The patch that this nanobody covered lay on a zinc ribbon domain-containing protein from Gorillibacterium. Most of it was loop, with isoleucine and leucine side chains set among aspartates and a glutamine, and a helical stretch bordered one side. The binding described here rests on computed structures and predicted interface quality, and none of it was tested in an experiment.

The target sequence: MMTSEMTICQSCAMPLTTPETFGTNADGSKNEEYCTYCMQDGIFLDDCSMEKQIEDCIPHVSNNNPYPDAGAARTAMHEIFPKLKRWSKER

The starting nanobody: QVQLQESGGGLVQPGGSLRLSCAASGFTSSILAMRWYRQAPGEEREFVAFIKWSSGSTNYADSVKGRFTISRDNGKNTLYLQMNSLKPEDTAVYFCVAAGRFEPNSWGQGTQVTVSS

Co-folded model of the target and the binder:
């Protein structure tokens, strides 16, 4: 009960709802902090900036999935991403 | 669709060397990372080596550190694995695995490496 209603990837905010969405640790076990699209084998898949990752995600979360358009997606992600573990430590 | 083709496998004596290649095509976005995995008969797939495509940063499984070197040619979308000081325990099918932003696990068909004892 102490967790948020939904656990999200600490890199891209994707919901972590099933073991298939979890990333993997270096030993092959599931990583419960980062999704499969962001972390494999305990390693982030790329070294991009927070801003680049936001821009790369926009096409995939626009068109009412869940955001109505790119502008809404960009605004929401710029509010969310700085609070995520990956990006709050980058500074 | 993404296609990955491994090559360079074969039969080699202990202490020998092989160089594997993996050609990638069909990505709709930039490749983020590529990896080598291996699987011996009756065993689970095992991580071998990882390279971040843009930066060239690498990581290795402890069992292969100092003997294997992962590298890539960005201009040709080709991944390499130089395997030196090969041991019978390295006998496996070696898989190339590639990740794009939204395609995190694209697998090749594998190439057989056999190290005779």
């Amino acid at each position: 009960m102490m967790t948020s209603e939904m656990t999200i990837c600490q890199s891209c905010a994707m919901p972590l709802t099933t073991p298939e969405t979890f990333g993997t640790n270096a030993d092959g076990s599931k990583n419960e902090e980062y999704c499969t699209y962001c972390m494999q084998d305990g390693i982030f898949l790329d070294d991009c900036s927070m801003e680049k990752q936001i821009e790369d995600c926009i096409p995939h979360v626009s068109n009412n999935n869940p955001y109505p358009d790119a502008g809404a997606a960009r605004t929401a992600m710029h509010e969310i991403f700085p609070k995520l573990k990956r990006w709050s430590k980058e500074r | 669709q993404v296609q990955l083709q491994e090559s360079g496998g074969g039969l080699v004596q202990p202490g020998g060397s092989l160089r594997l290649s993996c050609a990638a095509s069909g990505f709709t976005s930039s490749i983020l990372a590529m990896r080598w995995y291996r699987q011996a008969p009756g065993e689970e797939r095992e991580f071998v080596a990882f390279i971040k495509w843009s930066s060239g940063s690498t990581n290795y499984a402890d069992s292969v550190k100092g003997r294997f070197t992962i590298s890539r040619d960005n201009g040709k979308n080709t991944l390499y694995l130089q395997m030196n000081s090969l041991k019978p325990e390295d006998t496996a099918v070696y898989f190339c695995v590639a990740a794009g932003r939204f395609e995190p696990n694209s697998w090749g068909q594998g190439t057989q490496v056999t190290v005779s004892s």

Residues are numbered sequentially along each chain, with no antibody numbering scheme. Each candidate was built from the baseline, the best design up to that point, and compared with it.

The first candidate put tyrosine in place of both Leu32 in CDR1 and Phe50 in CDR2. Once these substitutions were made, the predicted interaction was undermined. Leu32 had rested against the target's Leu45 and Asp46, and Phe50 against its Gln40, Ile43 and Leu45. The candidate could not be placed reliably, so its contacts were unknown. Extra bulk and hydroxyl groups may have suited this greasy spot poorly, but neither tyrosine could be singled out.

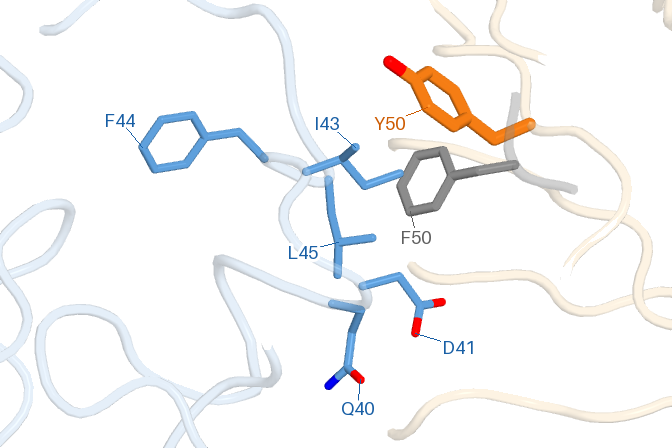
Tyrosine in place of Phe50 near the target's Gln40, Ile43 and Leu45, with the old side chain gray, the new one orange and target residues blue. These views use one predicted model apiece and draw its polar contacts as dashes; some don't hold up in repeat predictions, and the text doesn't count them.

With tryptophan in place of Pro104 and threonine in place of Asn105, both in CDR3, predicted binding was reduced. The proline had sat against the target's Thr36 and Tyr37, while the asparagine only grazed its Thr36 and Gln40. Again no trustworthy pose emerged. A large indole might have crowded the site, or a branched threonine might have altered the loop. The baseline stayed as it was.

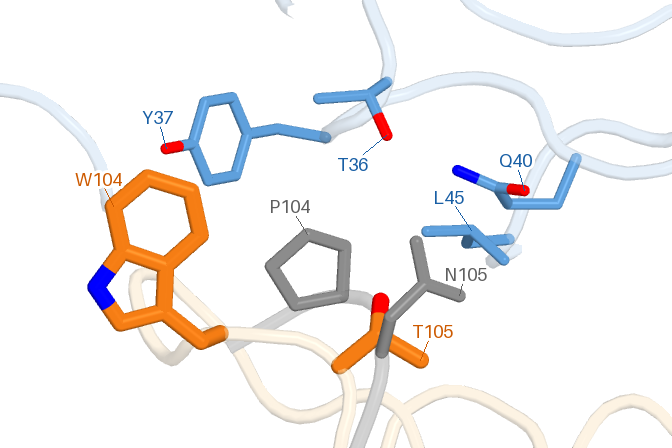
Tryptophan in place of Pro104 and threonine in place of Asn105, laid onto the earlier pose beside the target's Thr36, Tyr37 and Gln40.

Histidine in place of Arg101, together with serine in place of Phe102, weakened the predicted affinity. These CDR3 residues had reached the helical side of the patch, the arginine forming salt bridges with the target's Asp46 and Asp56 and the phenylalanine lying against its Cys57 and His60. The model gave no dependable placement for the candidate. Histidine is shorter than arginine and mostly neutral, and serine offers little nonpolar surface, so either could have cost a useful contact.

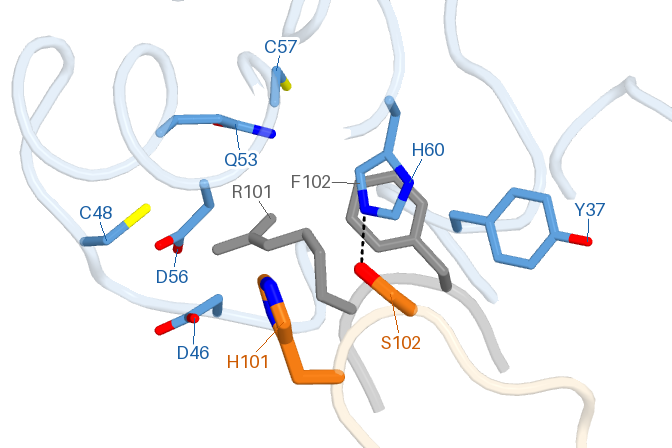
Histidine in place of Arg101 and serine in place of Phe102, with the target's Asp46, Asp56, Cys57 and His60.

Carrying lysine in place of Pro104, the binder improved in predicted binding and became the baseline. The lysine only brushed the target's Tyr37, giving up the proline's packing, so its own contacts did not explain the gain. Elsewhere, the binder's Arg35 gained a hydrogen bond to the target's Gln40, and its Arg101 gained one to the target's Gln53 while approaching the like-charged Lys52 there. Perhaps removing the rigid proline let CDR3 settle differently, or the added positive charge suited the acidic surface.

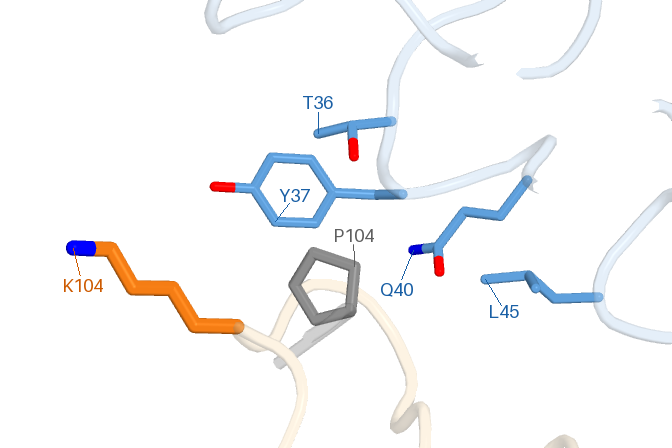
Lysine in place of Pro104, near the target's Thr36 and Tyr37.

It would seem that arginine in place of both Lys52 and Ser54, in the binder's CDR2, left the computed affinity higher. Arg52 kept the lysine's salt bridge and packing with the target's Asp47, added a hydrogen bond to the backbone of its Phe44, and lay along its Leu45 and Asp46. Arginine's broad, flat tip is well suited to engaging several groups at once. Ser54 had made no lasting contact, and Arg54 came near the target's Lys52, a potentially repulsive pairing. The binder's Arg101 also lost its bond to the target's Gln53. Arg52 looked the likelier contributor, but the substitutions were not separated, and both were carried forward.

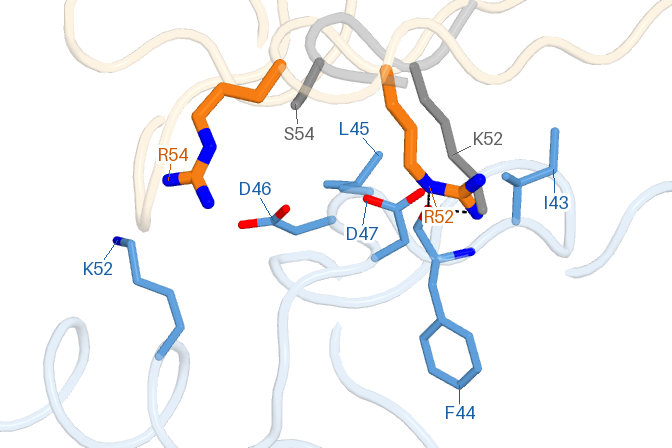
Arginine in place of the binder's Lys52 and Ser54, with the target's Phe44, Leu45, Asp46, Asp47 and Lys52.

Once threonine was put in place of Ser57 in CDR2, the predicted interaction remained about as in the baseline. Both residues hydrogen-bonded to the target's Asp47. The hydroxyl was conserved and the extra methyl apparently added nothing, so serine stayed.

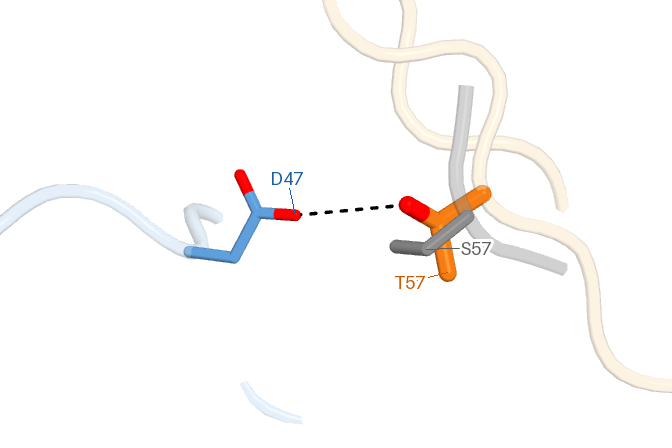
Threonine in place of Ser57, beside the target's Asp47.

With lysine in place of Arg35 in CDR1, modelled binding was enhanced. Lysine retained the hydrogen bond to the target's Gln40 and the salt bridge with its Asp41, though it no longer packed against the glutamine. The contacts gave no clear reason for the gain; a slimmer side chain may have delivered the same charge with less crowding. Lys35 joined the baseline.

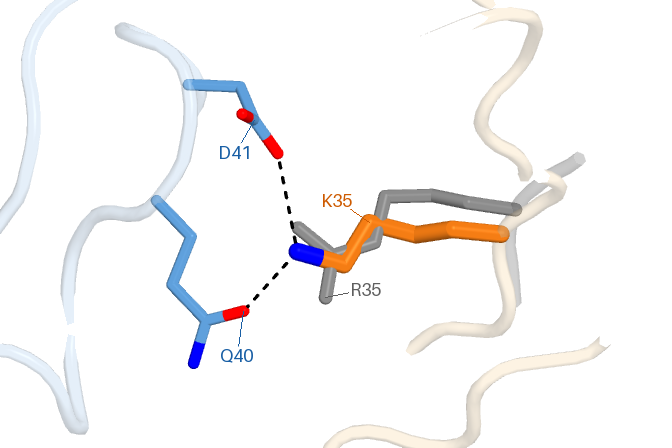
Lysine in place of Arg35, with the target's Gln40 and Asp41.

Leucine in place of Asn105 weakened the expected affinity. In this baseline the asparagine hydrogen-bonded to the target's Gln40, whereas leucine could only lean against it. Packing was also lost between the binder's framework Phe47 and the target's Ile43, and between the binder's Arg101 and the target's Asp56. The glutamine seemed to prefer a polar partner, and asparagine was retained.

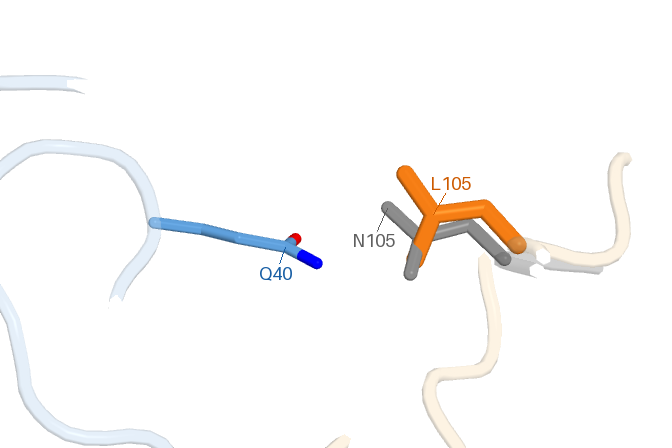
Leucine in place of Asn105, beside the target's Gln40.

Carrying threonine in place of Ser57, now alongside Lys35, the binder was essentially unchanged in predicted binding. This time both serine and threonine only skimmed the target's Asp47. The binder's Phe47 lost its packing against the target's Ile43 at no evident cost, which suggested that this loss alone had not caused the decline with Leu105. Serine again stayed.

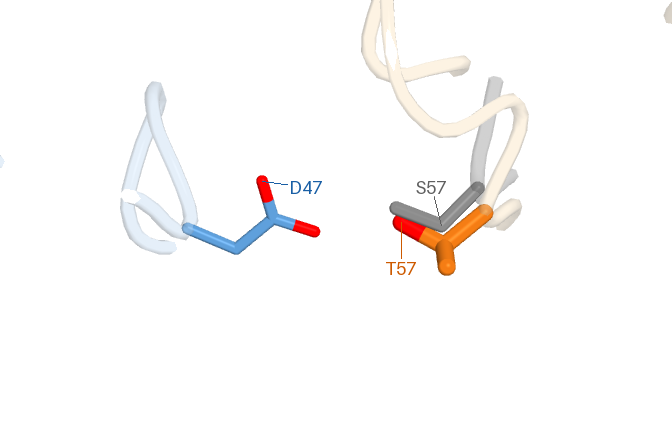
Threonine in place of Ser57, near the target's Asp47.

Arginine in place of Glu103 in CDR3 seemed to leave the predicted affinity where it was. Either side chain made only glancing contact with the target's Tyr37. Even on an acidic target, swapping a negative charge for a positive one did little here, probably because it had no charged partner. Glutamate was kept.

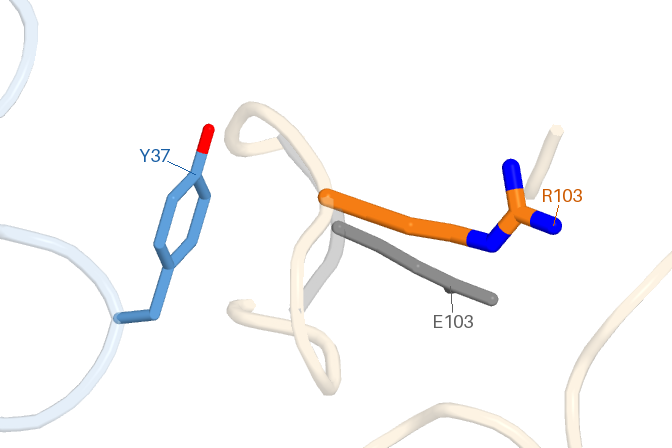
Arginine in place of Glu103, near the target's Tyr37.

Once isoleucine was put in place of Leu32, the modelled interaction was preserved at about the baseline level. Isoleucine still packed against the target's Leu45 but no longer against its Asp46. The nonpolar contact appeared to be the one that mattered, and either isomer could supply it. Leucine remained in the baseline.

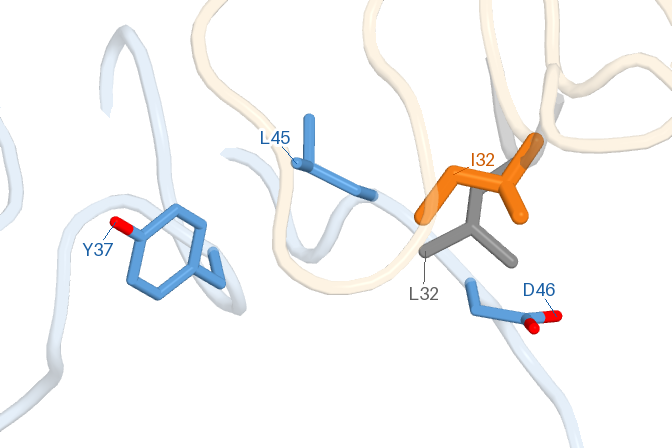
Isoleucine in place of Leu32, with the target's Leu45 and Asp46.

With proline in place of Arg52 and glutamate in place of Ser57, predicted binding was reduced. The arginine's bond to the backbone of the target's Phe44 disappeared, along with its packing from Leu45 through Asp47. Neither new residue held a lasting contact, and the binder's Ser55 lost its hydrogen bond to the target's Asp47. The binder's Arg101 regained its bond to the target's Gln53, evidently without making up the difference. Proline cannot donate a hydrogen bond and glutamate would tend to repel nearby aspartates, so either could have contributed.

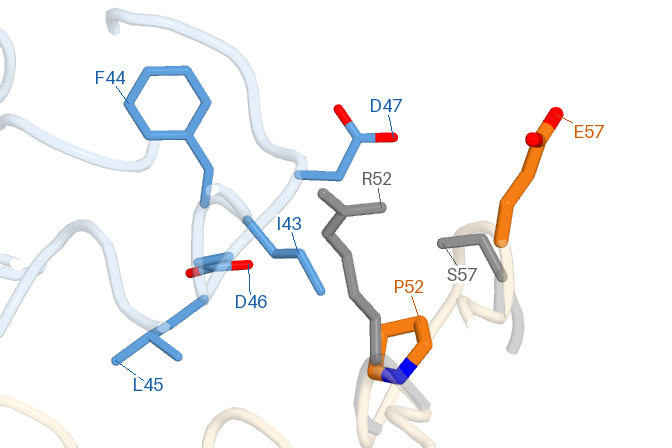
Proline in place of Arg52 and glutamate in place of Ser57, with the target's Phe44, Leu45, Asp46 and Asp47.

Isoleucine in place of Leu32, combined with leucine in place of Phe50, improved the predicted affinity, and both entered the baseline. Ile32 again contacted the target's Leu45 without its Asp46. Phe50 had touched the target's Ile43 and Leu45, while Leu50 touched only Ile43, and the binder's Arg54 now packed against the target's Lys52. Since Ile32 alone had made little difference, Leu50 was the probable source of the gain. A smaller side chain may have let the surfaces fit together more comfortably.

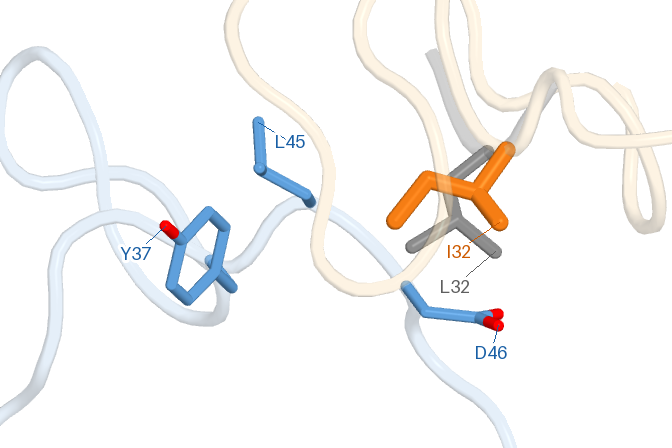
Isoleucine in place of Leu32, shown with the target's Tyr37, Leu45 and Asp46.

Carrying leucine in place of Ile32, the binder was about unchanged in computed binding. This reversal restored the contact with the target's Asp46 and kept the one with its Leu45. It also isolated Leu50, supporting the view that position 50 had supplied the improvement. Ile32 stayed.

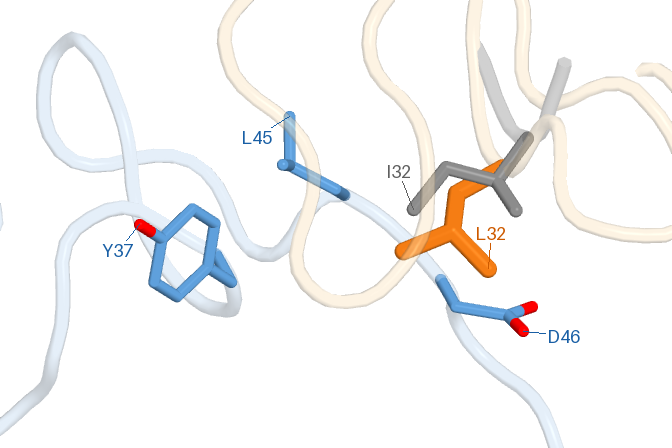
Leucine in place of Ile32, with the target's Leu45 and Asp46.

It would seem that lysine in place of Arg54 left the expected affinity where it was. By now the arginine formed salt bridges with the target's Asp46 and Asp56 and packed against its Lys52. Lysine lost those contacts while staying close to that like charge. The contacts did not explain the tie, although a general attraction to the acidic surface might have mattered more than specific pairings. Arginine was retained.

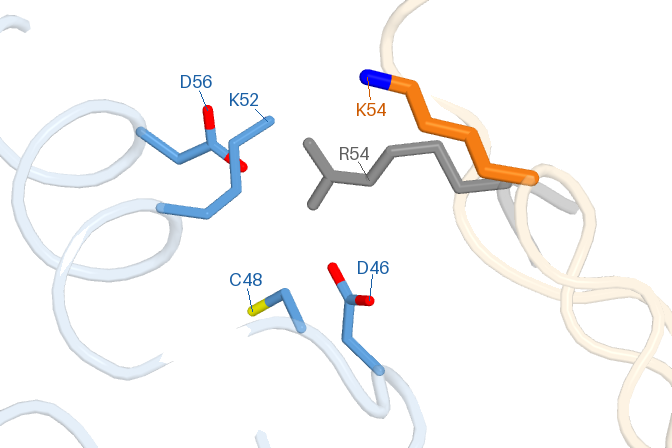
Lysine in place of Arg54, with the target's Asp46, Lys52 and Asp56.

Once aspartate was put in place of Ser55 in CDR2, the predicted interaction was undermined. Serine had hydrogen-bonded to the target's Asp47, whereas aspartate brought a negative charge up against it, and the binder's Ser57 lost its own bond to that residue. Repulsion between the carboxylates was the likely cause, and serine stayed.

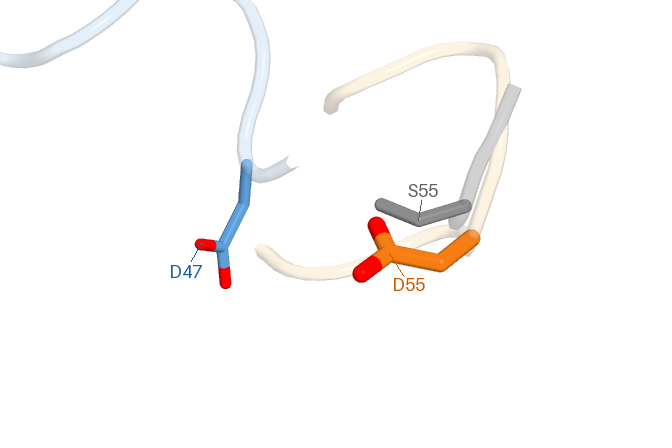
Aspartate in place of Ser55, beside the target's Asp47.

The best design overall carried Ile32, Lys35, Leu50, Arg52, Arg54 and Lys104. It was predicted to bind far better than the starting nanobody, although its modelled interface was only moderately certain.

Its sequence: QVQLQESGGGLVQPGGSLRLSCAASGFTSSIIAMKWYRQAPGEEREFVALIRWRSGSTNYADSVKGRFTISRDNGKNTLYLQMNSLKPEDTAVYFCVAAGRFEKNSWGQGTQVTVSS

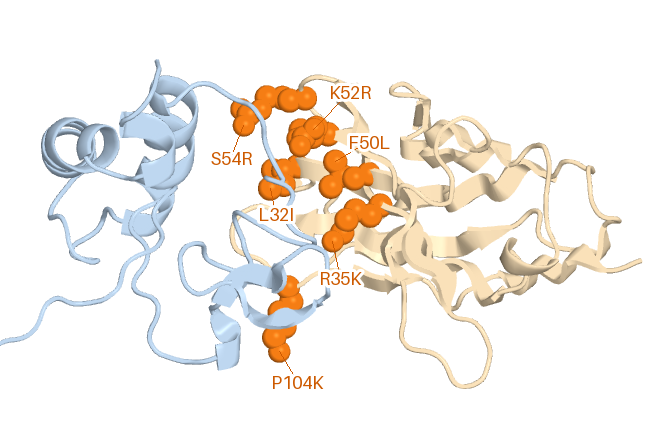
The whole final complex, with the target pale blue, the binder pale orange and the side chains that differ from the start as orange spheres.

The predictions favored a compact nonpolar center surrounded by positive charges and hydrogen-bond donors. The target's Ile43 and Leu45 were best met by leucine at binder position 50 and either leucine or isoleucine at 32, supported by the binder's Phe47, Asn59 and Ala99. The target's Gln40 and Asp41 suited lysine at 35, with the binder's Asn105 bonding to the glutamine and its framework Tyr37 to the aspartate. Along the target's loop from Phe44 to Asp47, the favored arrangement was arginine at 52, serine at 55, serine or threonine at 57, and arginine or lysine at 54. In CDR3, Arg101 paired with the target's Asp46 and Asp56, and Phe102 covered its Cys12, Tyr37, Cys57 and His60. Lysine was preferred to proline at 104, while position 103 tolerated either charge.

The predictions argued against a negative charge beside the target's Asp47 and against leucine at binder position 105. With less certainty about the individual culprits, they also disfavored paired tyrosines at 32 and 50, tryptophan at 104 with threonine at 105, proline at 52 with glutamate at 57, and giving up Arg101 and Phe102 together.